Q: The target is a pyridoxamine 5'-phosphate oxidase family protein from Myxococcota: MTDAERSRAIVTRARAATLSTVARDPAGYPYGSLVAVASDAAGRPLLLLSRLAEHTQNLAERSDASLLFAEELVAGAPLLSGGRVTLLGPCRLVPERERAGARATFLAAHADATYVDFPDFAFYRLEPIAARFVGGFGRMSWVSADEYLA

The starting nanobody, numbered sequentially, is: QVQLVESGGGLVQAGGSLRLSCAASGRTFKGYIFGWFRQAPGKEREIVGAISWSSGSTYYADSVRGRVTISRDYAQNTVYLQMNSLKPEDTAVYYCAALSEDFVPGYRYPSGYDYWGQGTQVTVSS

This is the structural model for those sequences.
């Protein structure tokens, strides 16, 4: 597998990730939060976020974001030996015309999301501009958006 | 020690108005969602609405939409529930609750909340 293919596999298997947004208060600090995630057919992460959440308000002011995905470690493995991917890019509202598809994709990964149609929740998508792959055993690279999405 | 203390309940005639207060203490509430819940006799506790402490964004249940407003006062560490056009069906014990935002989307459900007030009775006579 190429690093891009491995990155795509890590992201598309994930059901949760760490979302980093730019805090509004204190301004400019990275703000980490745990989010449920699904992937569209191109491997772009899909999120379902409430307007009440801090990270959603952060994204409304500044769409620059990252998502960190980590493979589960087997018992006893060194803590930093697992494969992981950071996707960087703007995270924005899914256009209304794409909402039905995003909904179907998210529910396929999260059938128990009873809140999917709550009026304060909306779908967000991170558009990758770069990926940082770390595969363990010294294997690491920057993966371009074109390579990741191919 | 976090404390939430509701006040402002009482007896009111149908069509009237009432403002409930939830005085919060014991920590900084940045990153918290405050929920107002009610429990009518023989019914399960249900959400009335919620507010993000930091942003002021709100949610209101359909059963009360257009009749209630939730607001907050930073200086007094207080959340308010303004209820208008009250109906006998609004008769219930009203509770204030607080949830760290880490439990979104759980703000709609009582089980998602870490802290609860003791409740205040609202009785709406016909």
């Amino acid at each position: 597998m190429t690093d891009a293919e491995r990155s795509r596999a890590i992201v598309t298997r994930a059901r949760a990730a760490t979302l980093s947004t730019v805090a509004r208060d204190p301004a400019g600090y990275p703000y980490g939060s745990l989010v449920a995630v699904a992937s569209d057919a191109a491997g772009r992460p899909l999120l379902l976020l409430s307007r009440l959440a801090e990270h959603t308000q952060n994204l409304a002011e500044r769409s620059d974001a990252s998502l960190l995905f980590a493979e589960e470690l087997v018992a006893g493995a060194p803590l930093l030996s697992g494969g992981r991917v950071t996707l960087l890019g703007p995270c924005r509202l899914v256009p209304e015309r794409e909402r039905a598809g995003a909904r179907a994709t998210f529910l396929a990964a999260h059938a128990d999301a009873t809140y999917v149609d709550f009026p304060d929740f909306a779908f967000y998508r991170l558009e990758p501009i770069a990926a940082r792959f770390v595969g363990g055993f010294g294997r690491m690279s920057w993966v371009s958006a074109d390579e990741y999405l191919a | 020690q976090v404390q939430l203390v509701e006040s402002g309940g009482g007896l009111v005639q149908a069509g009237g108005s009432l403002r409930l207060s939830c005085a919060a203490s014991g920590r900084t509430f940045k990153g918290y969602i405050f929920g107002w819940f009610r429990q009518a006799p023989g019914k399960e506790r249900e959400i009335v609405g919620a507010i993000s402490w930091s942003s002021g964004s709100t949610y209101y249940a359909d059963s009360v939409r257009g009749r209630v407003t939730i607001s907050r006062d930073y200086a007094q560490n207080t959340v308010y529930l303004q209820m208008n056009s009250l109906k006998p069906e609004d008769t219930a014990v009203y509770y204030c609750a607080a949830l760290s935002e880490d439990f979104v989307p759980g703000y709609r459900y009582p089980s998602g909340y870490d802290y609860w007030g003791q409740g205040t009775q609202v009785t709406v006579s016909s």

All structures and binding effects here come from computation, not experiment.

What does P105K do in the binder's CDR3?

A: It is predicted to be harmful. Neither version has a reliable pose, so contacts cannot explain why. The starting design remains the parent.

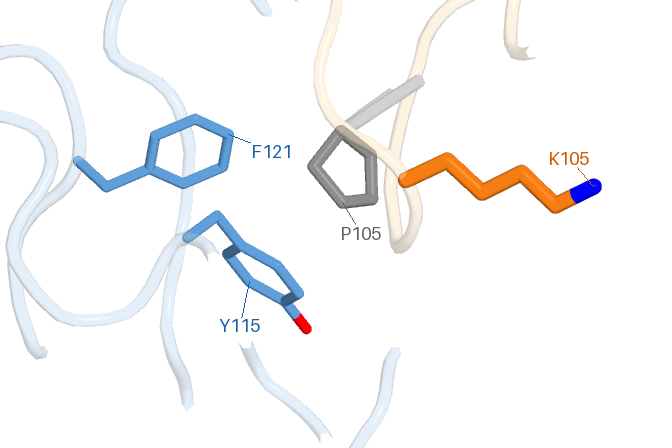
P105K with target Y115 and F121, showing the old side chain in gray, the new in orange and target residues in blue. These views use one predicted model apiece and draw its polar contacts as dashes; only those that persist from model to model count as bonds in the text.

Q: What about I33F/S57Q/T58Y/Y107R, spanning all three CDRs?

A: Predicted affinity is lower. Placement on the target stays uncertain, and no mutation can be blamed individually. The set is dropped.

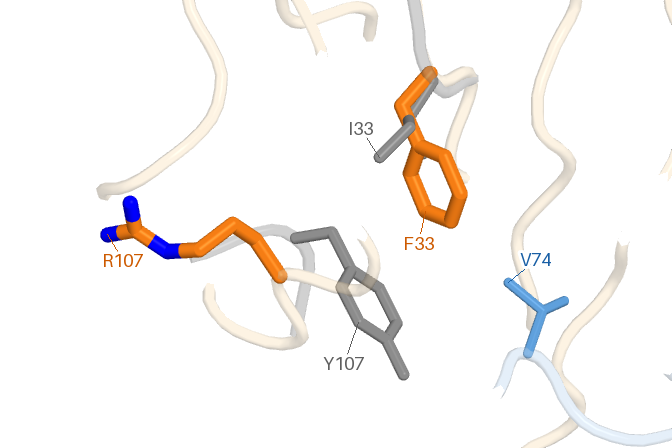
Y107R and I33F with target V74, the old binder overlaid on the new pose.

Q: And Y59F in CDR2?

A: It is predicted to be harmless. The phenylalanine rests against target P119, but with no clear gain the parent stays.

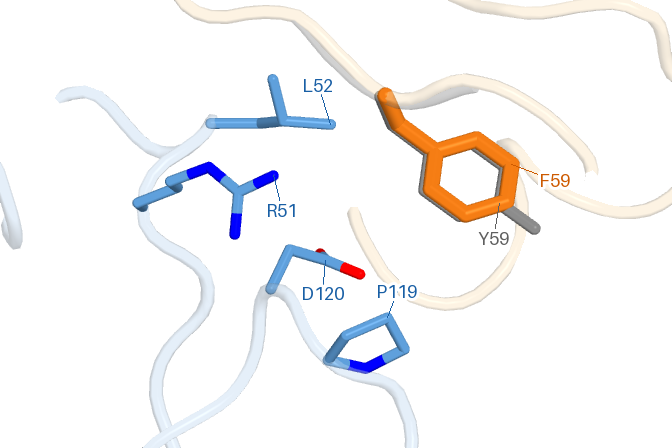
Y59F with target R51, L52, P119 and D120.

Q: How does E101D/Y107I/R108V/Y109D fare in CDR3?

A: The modelled interaction gets weaker, so it is discarded. The loop loses aromatic rings and a positive charge, but no dependable pose shows which loss matters.

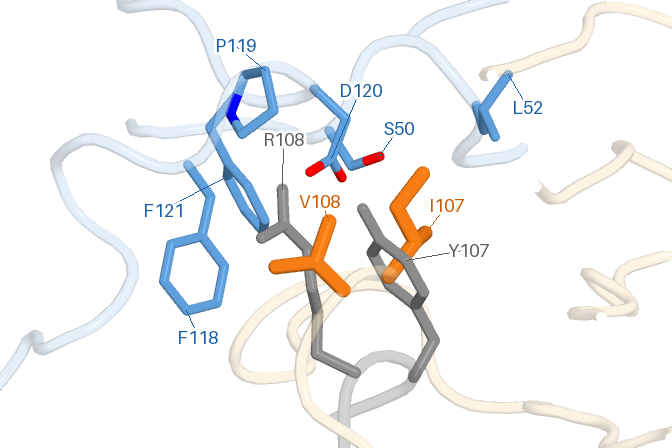
Y107I and R108V with target S50, L52 and F118 to F121.

Q: What about Y107F alone?

A: It is expected to hurt and is not kept. Only a hydroxyl is removed, which suggests that group is useful, though the uncertain pose identifies no partner.

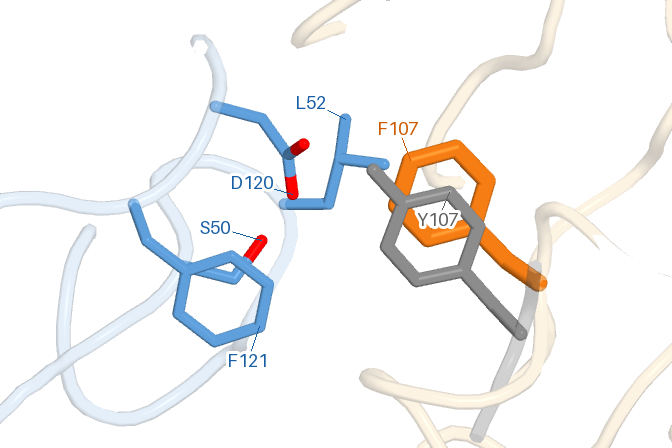
Y107F with target S50, L52, D120 and F121.

Q: And E101S?

A: This is predicted to be helpful and becomes the parent. The complex now has a credible pose, although S101 has no consistent contact with the target. Removing the long acidic side chain may let the loop settle.

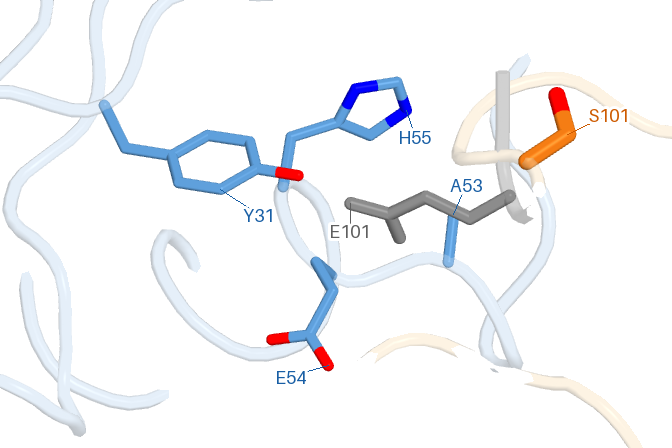
E101S with target Y31, A53, E54 and H55.

Q: What does P105S do to this parent?

A: Predicted affinity falls, and it is dropped. The proline sits against target Y115 and F121, whereas serine leaves the pose uncertain. A small polar side chain may cover those rings poorly.

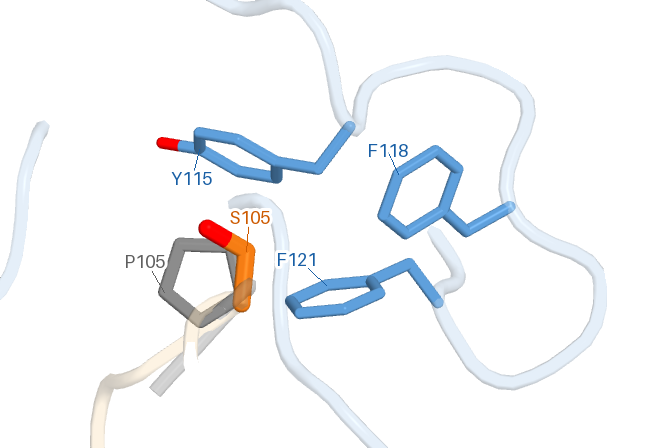
P105S with target Y115, F118 and F121.

Q: What about Y59F in this background?

A: The modelled interaction is essentially unchanged, and so is the parent. Either ring lies against target P119, so the hydroxyl appears dispensable.

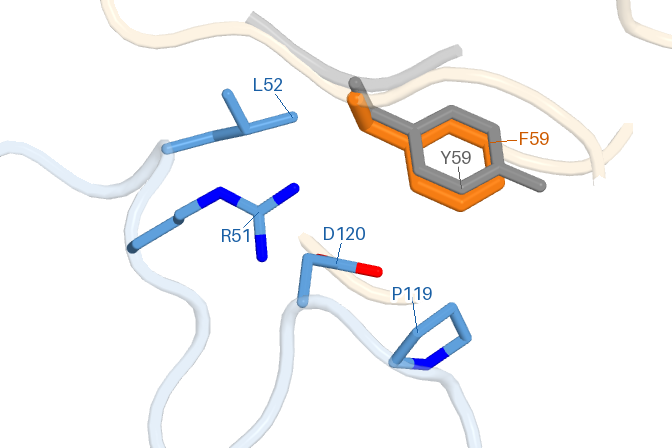
Y59F with target R51, L52, P119 and D120.

Q: How about T58F/D102A/P105A/Y107F?

A: It is predicted to be very harmful and is discarded. In the parent, T58's backbone hydrogen-bonds to target R51, and D102 to target Y31 and the E54 backbone. P105 meets the target's aromatic pair, while Y107 leans on target L52 and hydrogen-bonds to D120. The variant has no reliable pose, and any of these changes could contribute.

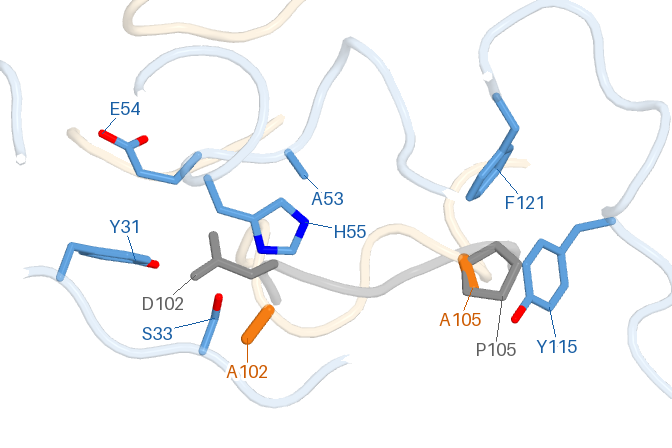
D102A and P105A with target Y31, S33, A53, E54, H55, Y115 and F121.

Q: What comes of S55G/S57Q/Y59F/S101D?

A: The modelled interaction gets stronger, making this the parent. Binder residue 57, which only grazed target R51, L52 and Q57 as serine, nestles against them as the longer glutamine. G55 hydrogen-bonds to target Q57 through its backbone, and F59 stays on target P119. D101 finds no steady partner, and D102 loses target Y31. Fuller CDR2 packing is a plausible cause, but this step does not isolate it.

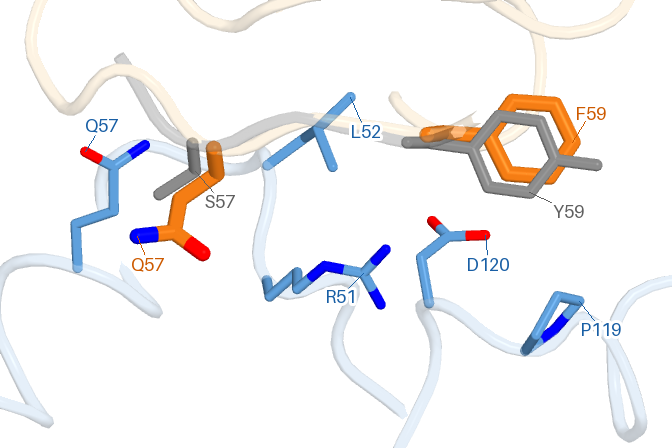
S57Q and Y59F with target R51, L52, Q57, P119 and D120.

Q: And G31N/D101Y/V104I/Y107L?

A: Predicted affinity is much lower, so the parent stands. Binder G31 skims target E54, and V104 fits against target S50 and A53. Larger residues may crowd these spots, and leucine cannot make Y107's hydrogen bond to target D120. With no dependable new pose, these remain guesses.

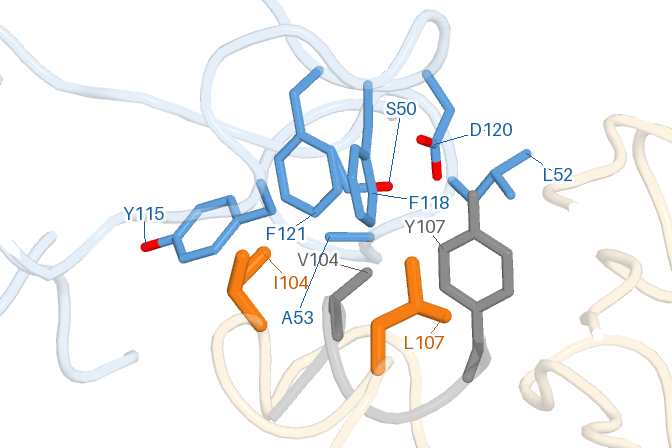
V104I and Y107L with target S50, L52, A53, Y115, F118, D120 and F121.

Q: What about S52K/D101L/R108Y/Y109F?

A: This is expected to hurt badly and is rejected. Binder S52 touches target L52 and hydrogen-bonds to Q57, where lysine may be too long. R108 and Y109 both lie on target F118, and R108 forms a salt bridge with target D120 that tyrosine cannot supply. The variant's placement is unresolved.

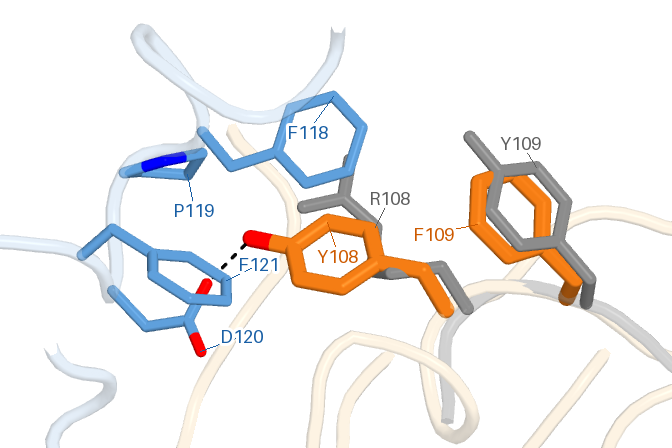
R108Y and Y109F with target F118 to F121.

Q: What does R108E do by itself?

A: The modelled interaction gets far weaker, and arginine stays. No trustworthy pose remains. Putting an acid in place of target D120's positive partner probably turns attraction into repulsion.

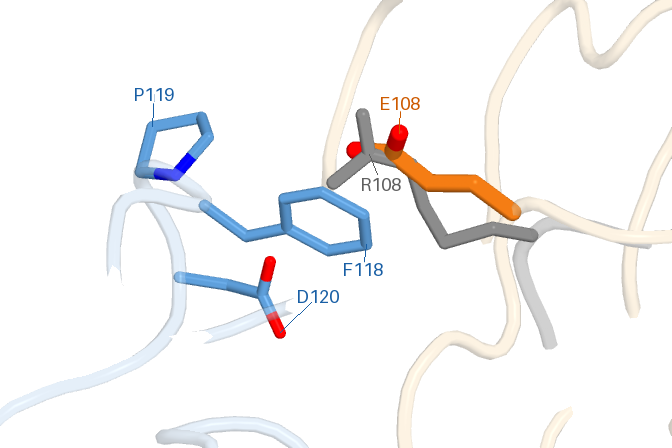
R108E with target F118, P119 and D120.

Q: And K30D/G31N/R108N/Y109E?

A: It is predicted to be very harmful and is dropped, with the pose again uncertain. In CDR1, K30 forms a salt bridge with target D25 and hydrogen-bonds to its backbone. This step removes that charge and R108's while adding acids, probably a poor match for the target's aspartates.

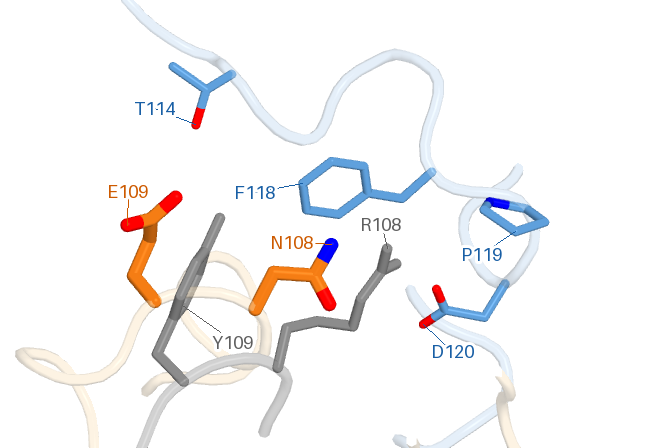
R108N and Y109E with target T114, F118, P119 and D120.

Q: How does P105E fare?

A: Predicted affinity is much higher, and it becomes the parent. Like proline, glutamate lies against target Y115 and F121, presumably through its carbon stem. Elsewhere, binder S54 gains a backbone hydrogen bond to target Q57, and D101 settles against target A53 and E54. The loop may be seated better, though the contacts do not show why glutamate is favored when serine and, in the starting design, lysine are not.

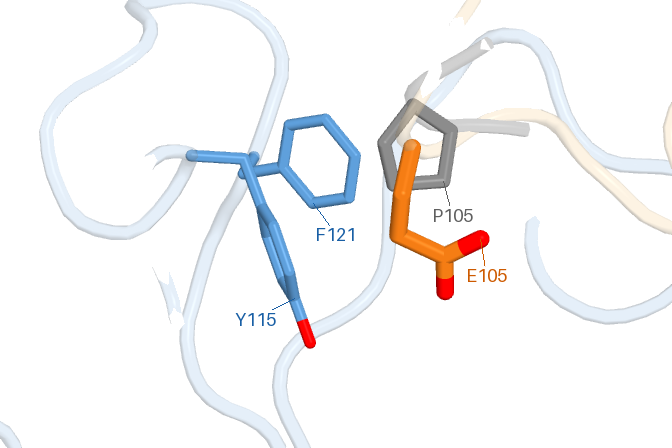
P105E with target Y115 and F121.

Q: What about L99I, at the base of CDR3?

A: It is expected to hurt considerably, so leucine stays. Neither residue consistently touches the target, yet E105 loses target F121. Branching closer to the backbone may shift the loop.

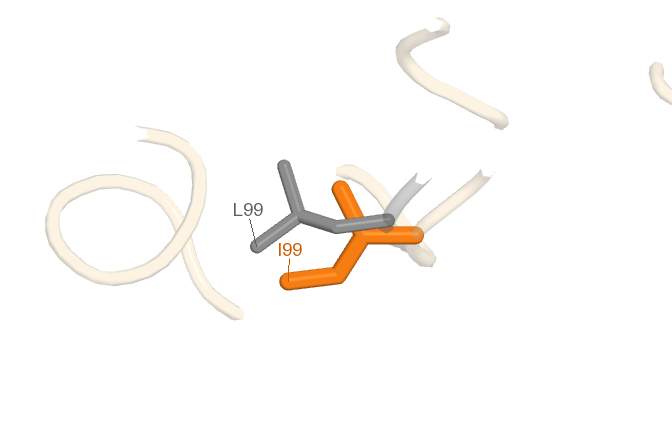
L99I, with no target residue close enough to draw.

Q: And F103S?

A: The modelled interaction weakens, and it is not kept. Neither side chain holds a target contact. Binder F59 gains target L52 and D120, and D102 gains A53. However, S54 loses its hydrogen bond to target Q57, and D101 loses target A53 and its bond to the E54 backbone. The phenylalanine may support the loop's shape.

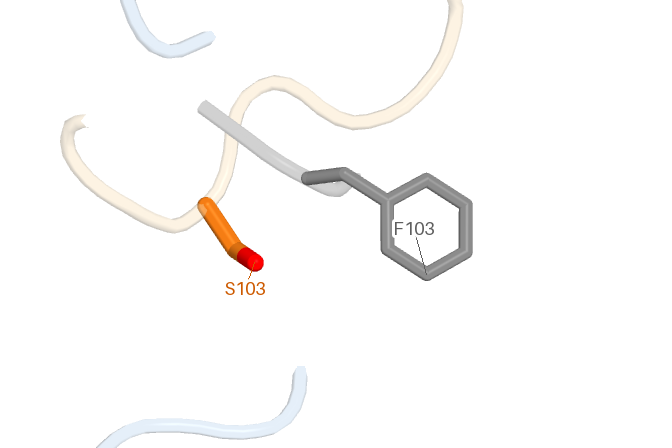
F103S, with the old binder overlaid on the new pose and no target residue close enough to draw.

Q: What does I33V/D101N/E105V/R108F do?

A: Predicted affinity drops sharply, and the parent stays. Binder V33 still reaches target L52, but N101 lets go of target A53 and E54, and V105 keeps Y115 without F121. F108 lies on target F118 and P119 but forfeits the D120 salt bridge. V104 also leaves target S50, and the hydrogen bond to target Q57 passes from S54 to G55. The blame cannot be divided among the mutations.

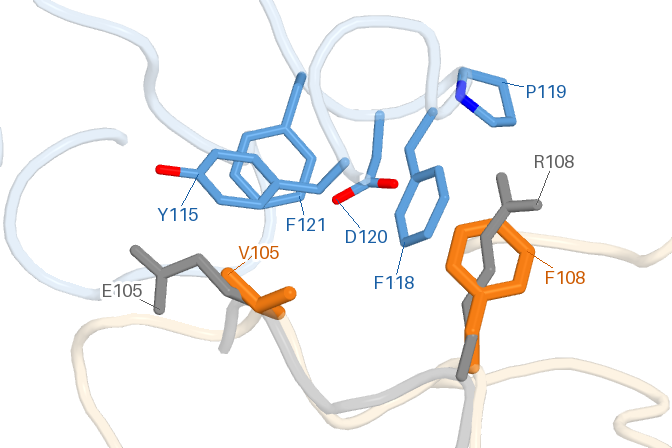
R108F and E105V with target Y115 and F118 to F121.

Q: Which design is best overall?

A: The parent from the P105E step, carrying S55G/S57Q/Y59F/E101D/P105E, is predicted to bind far better than the start: QVQLVESGGGLVQAGGSLRLSCAASGRTFKGYIFGWFRQAPGKEREIVGAISWSGGQTFYADSVRGRVTISRDYAQNTVYLQMNSLKPEDTAVYYCAALSDDFVEGYRYPSGYDYWGQGTQVTVSS

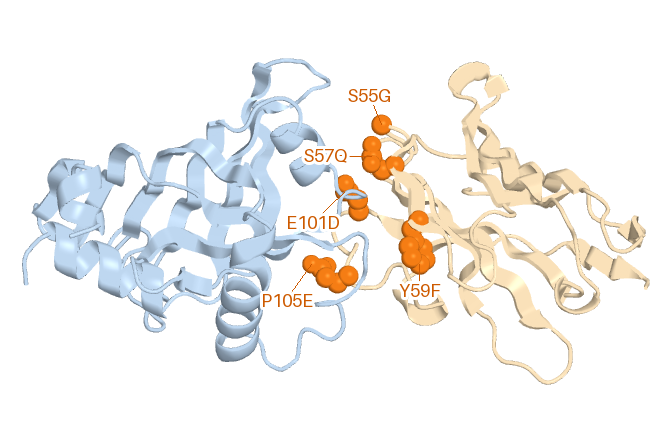
The final complex, with the target pale blue, the binder pale orange and side chains differing from the start as orange spheres.

Q: What does this target want from a binder?

A: The predictions favor a CDR3 built around target D120 and the nearby aromatic rings. Binder position 108 suits arginine, which pairs with D120 and lies on F118. Position 107 suits tyrosine, with its ring on L52 and a hydrogen bond to D120. Glutamate is the best tested residue at 105, against Y115 and F121, while V104 covers S50 and F121. D101 fits against A53 and E54 despite the nearby like charge.

In the other loops, the favored design pairs a positive K30 with target D25 and sets a hydrophobic I33 on L52. Small, polar S52 and the S54 backbone hydrogen-bond to target Q57, binder Q57 packs alongside, and T58's backbone holds target R51. Either tyrosine or phenylalanine serves at 59.

The predictions disfavor losing the positive charge at 108 or the hydroxyl at 107, and placing serine or lysine at 105. They also favor keeping L99 and F103, which seem to shape CDR3 without steadily touching the target.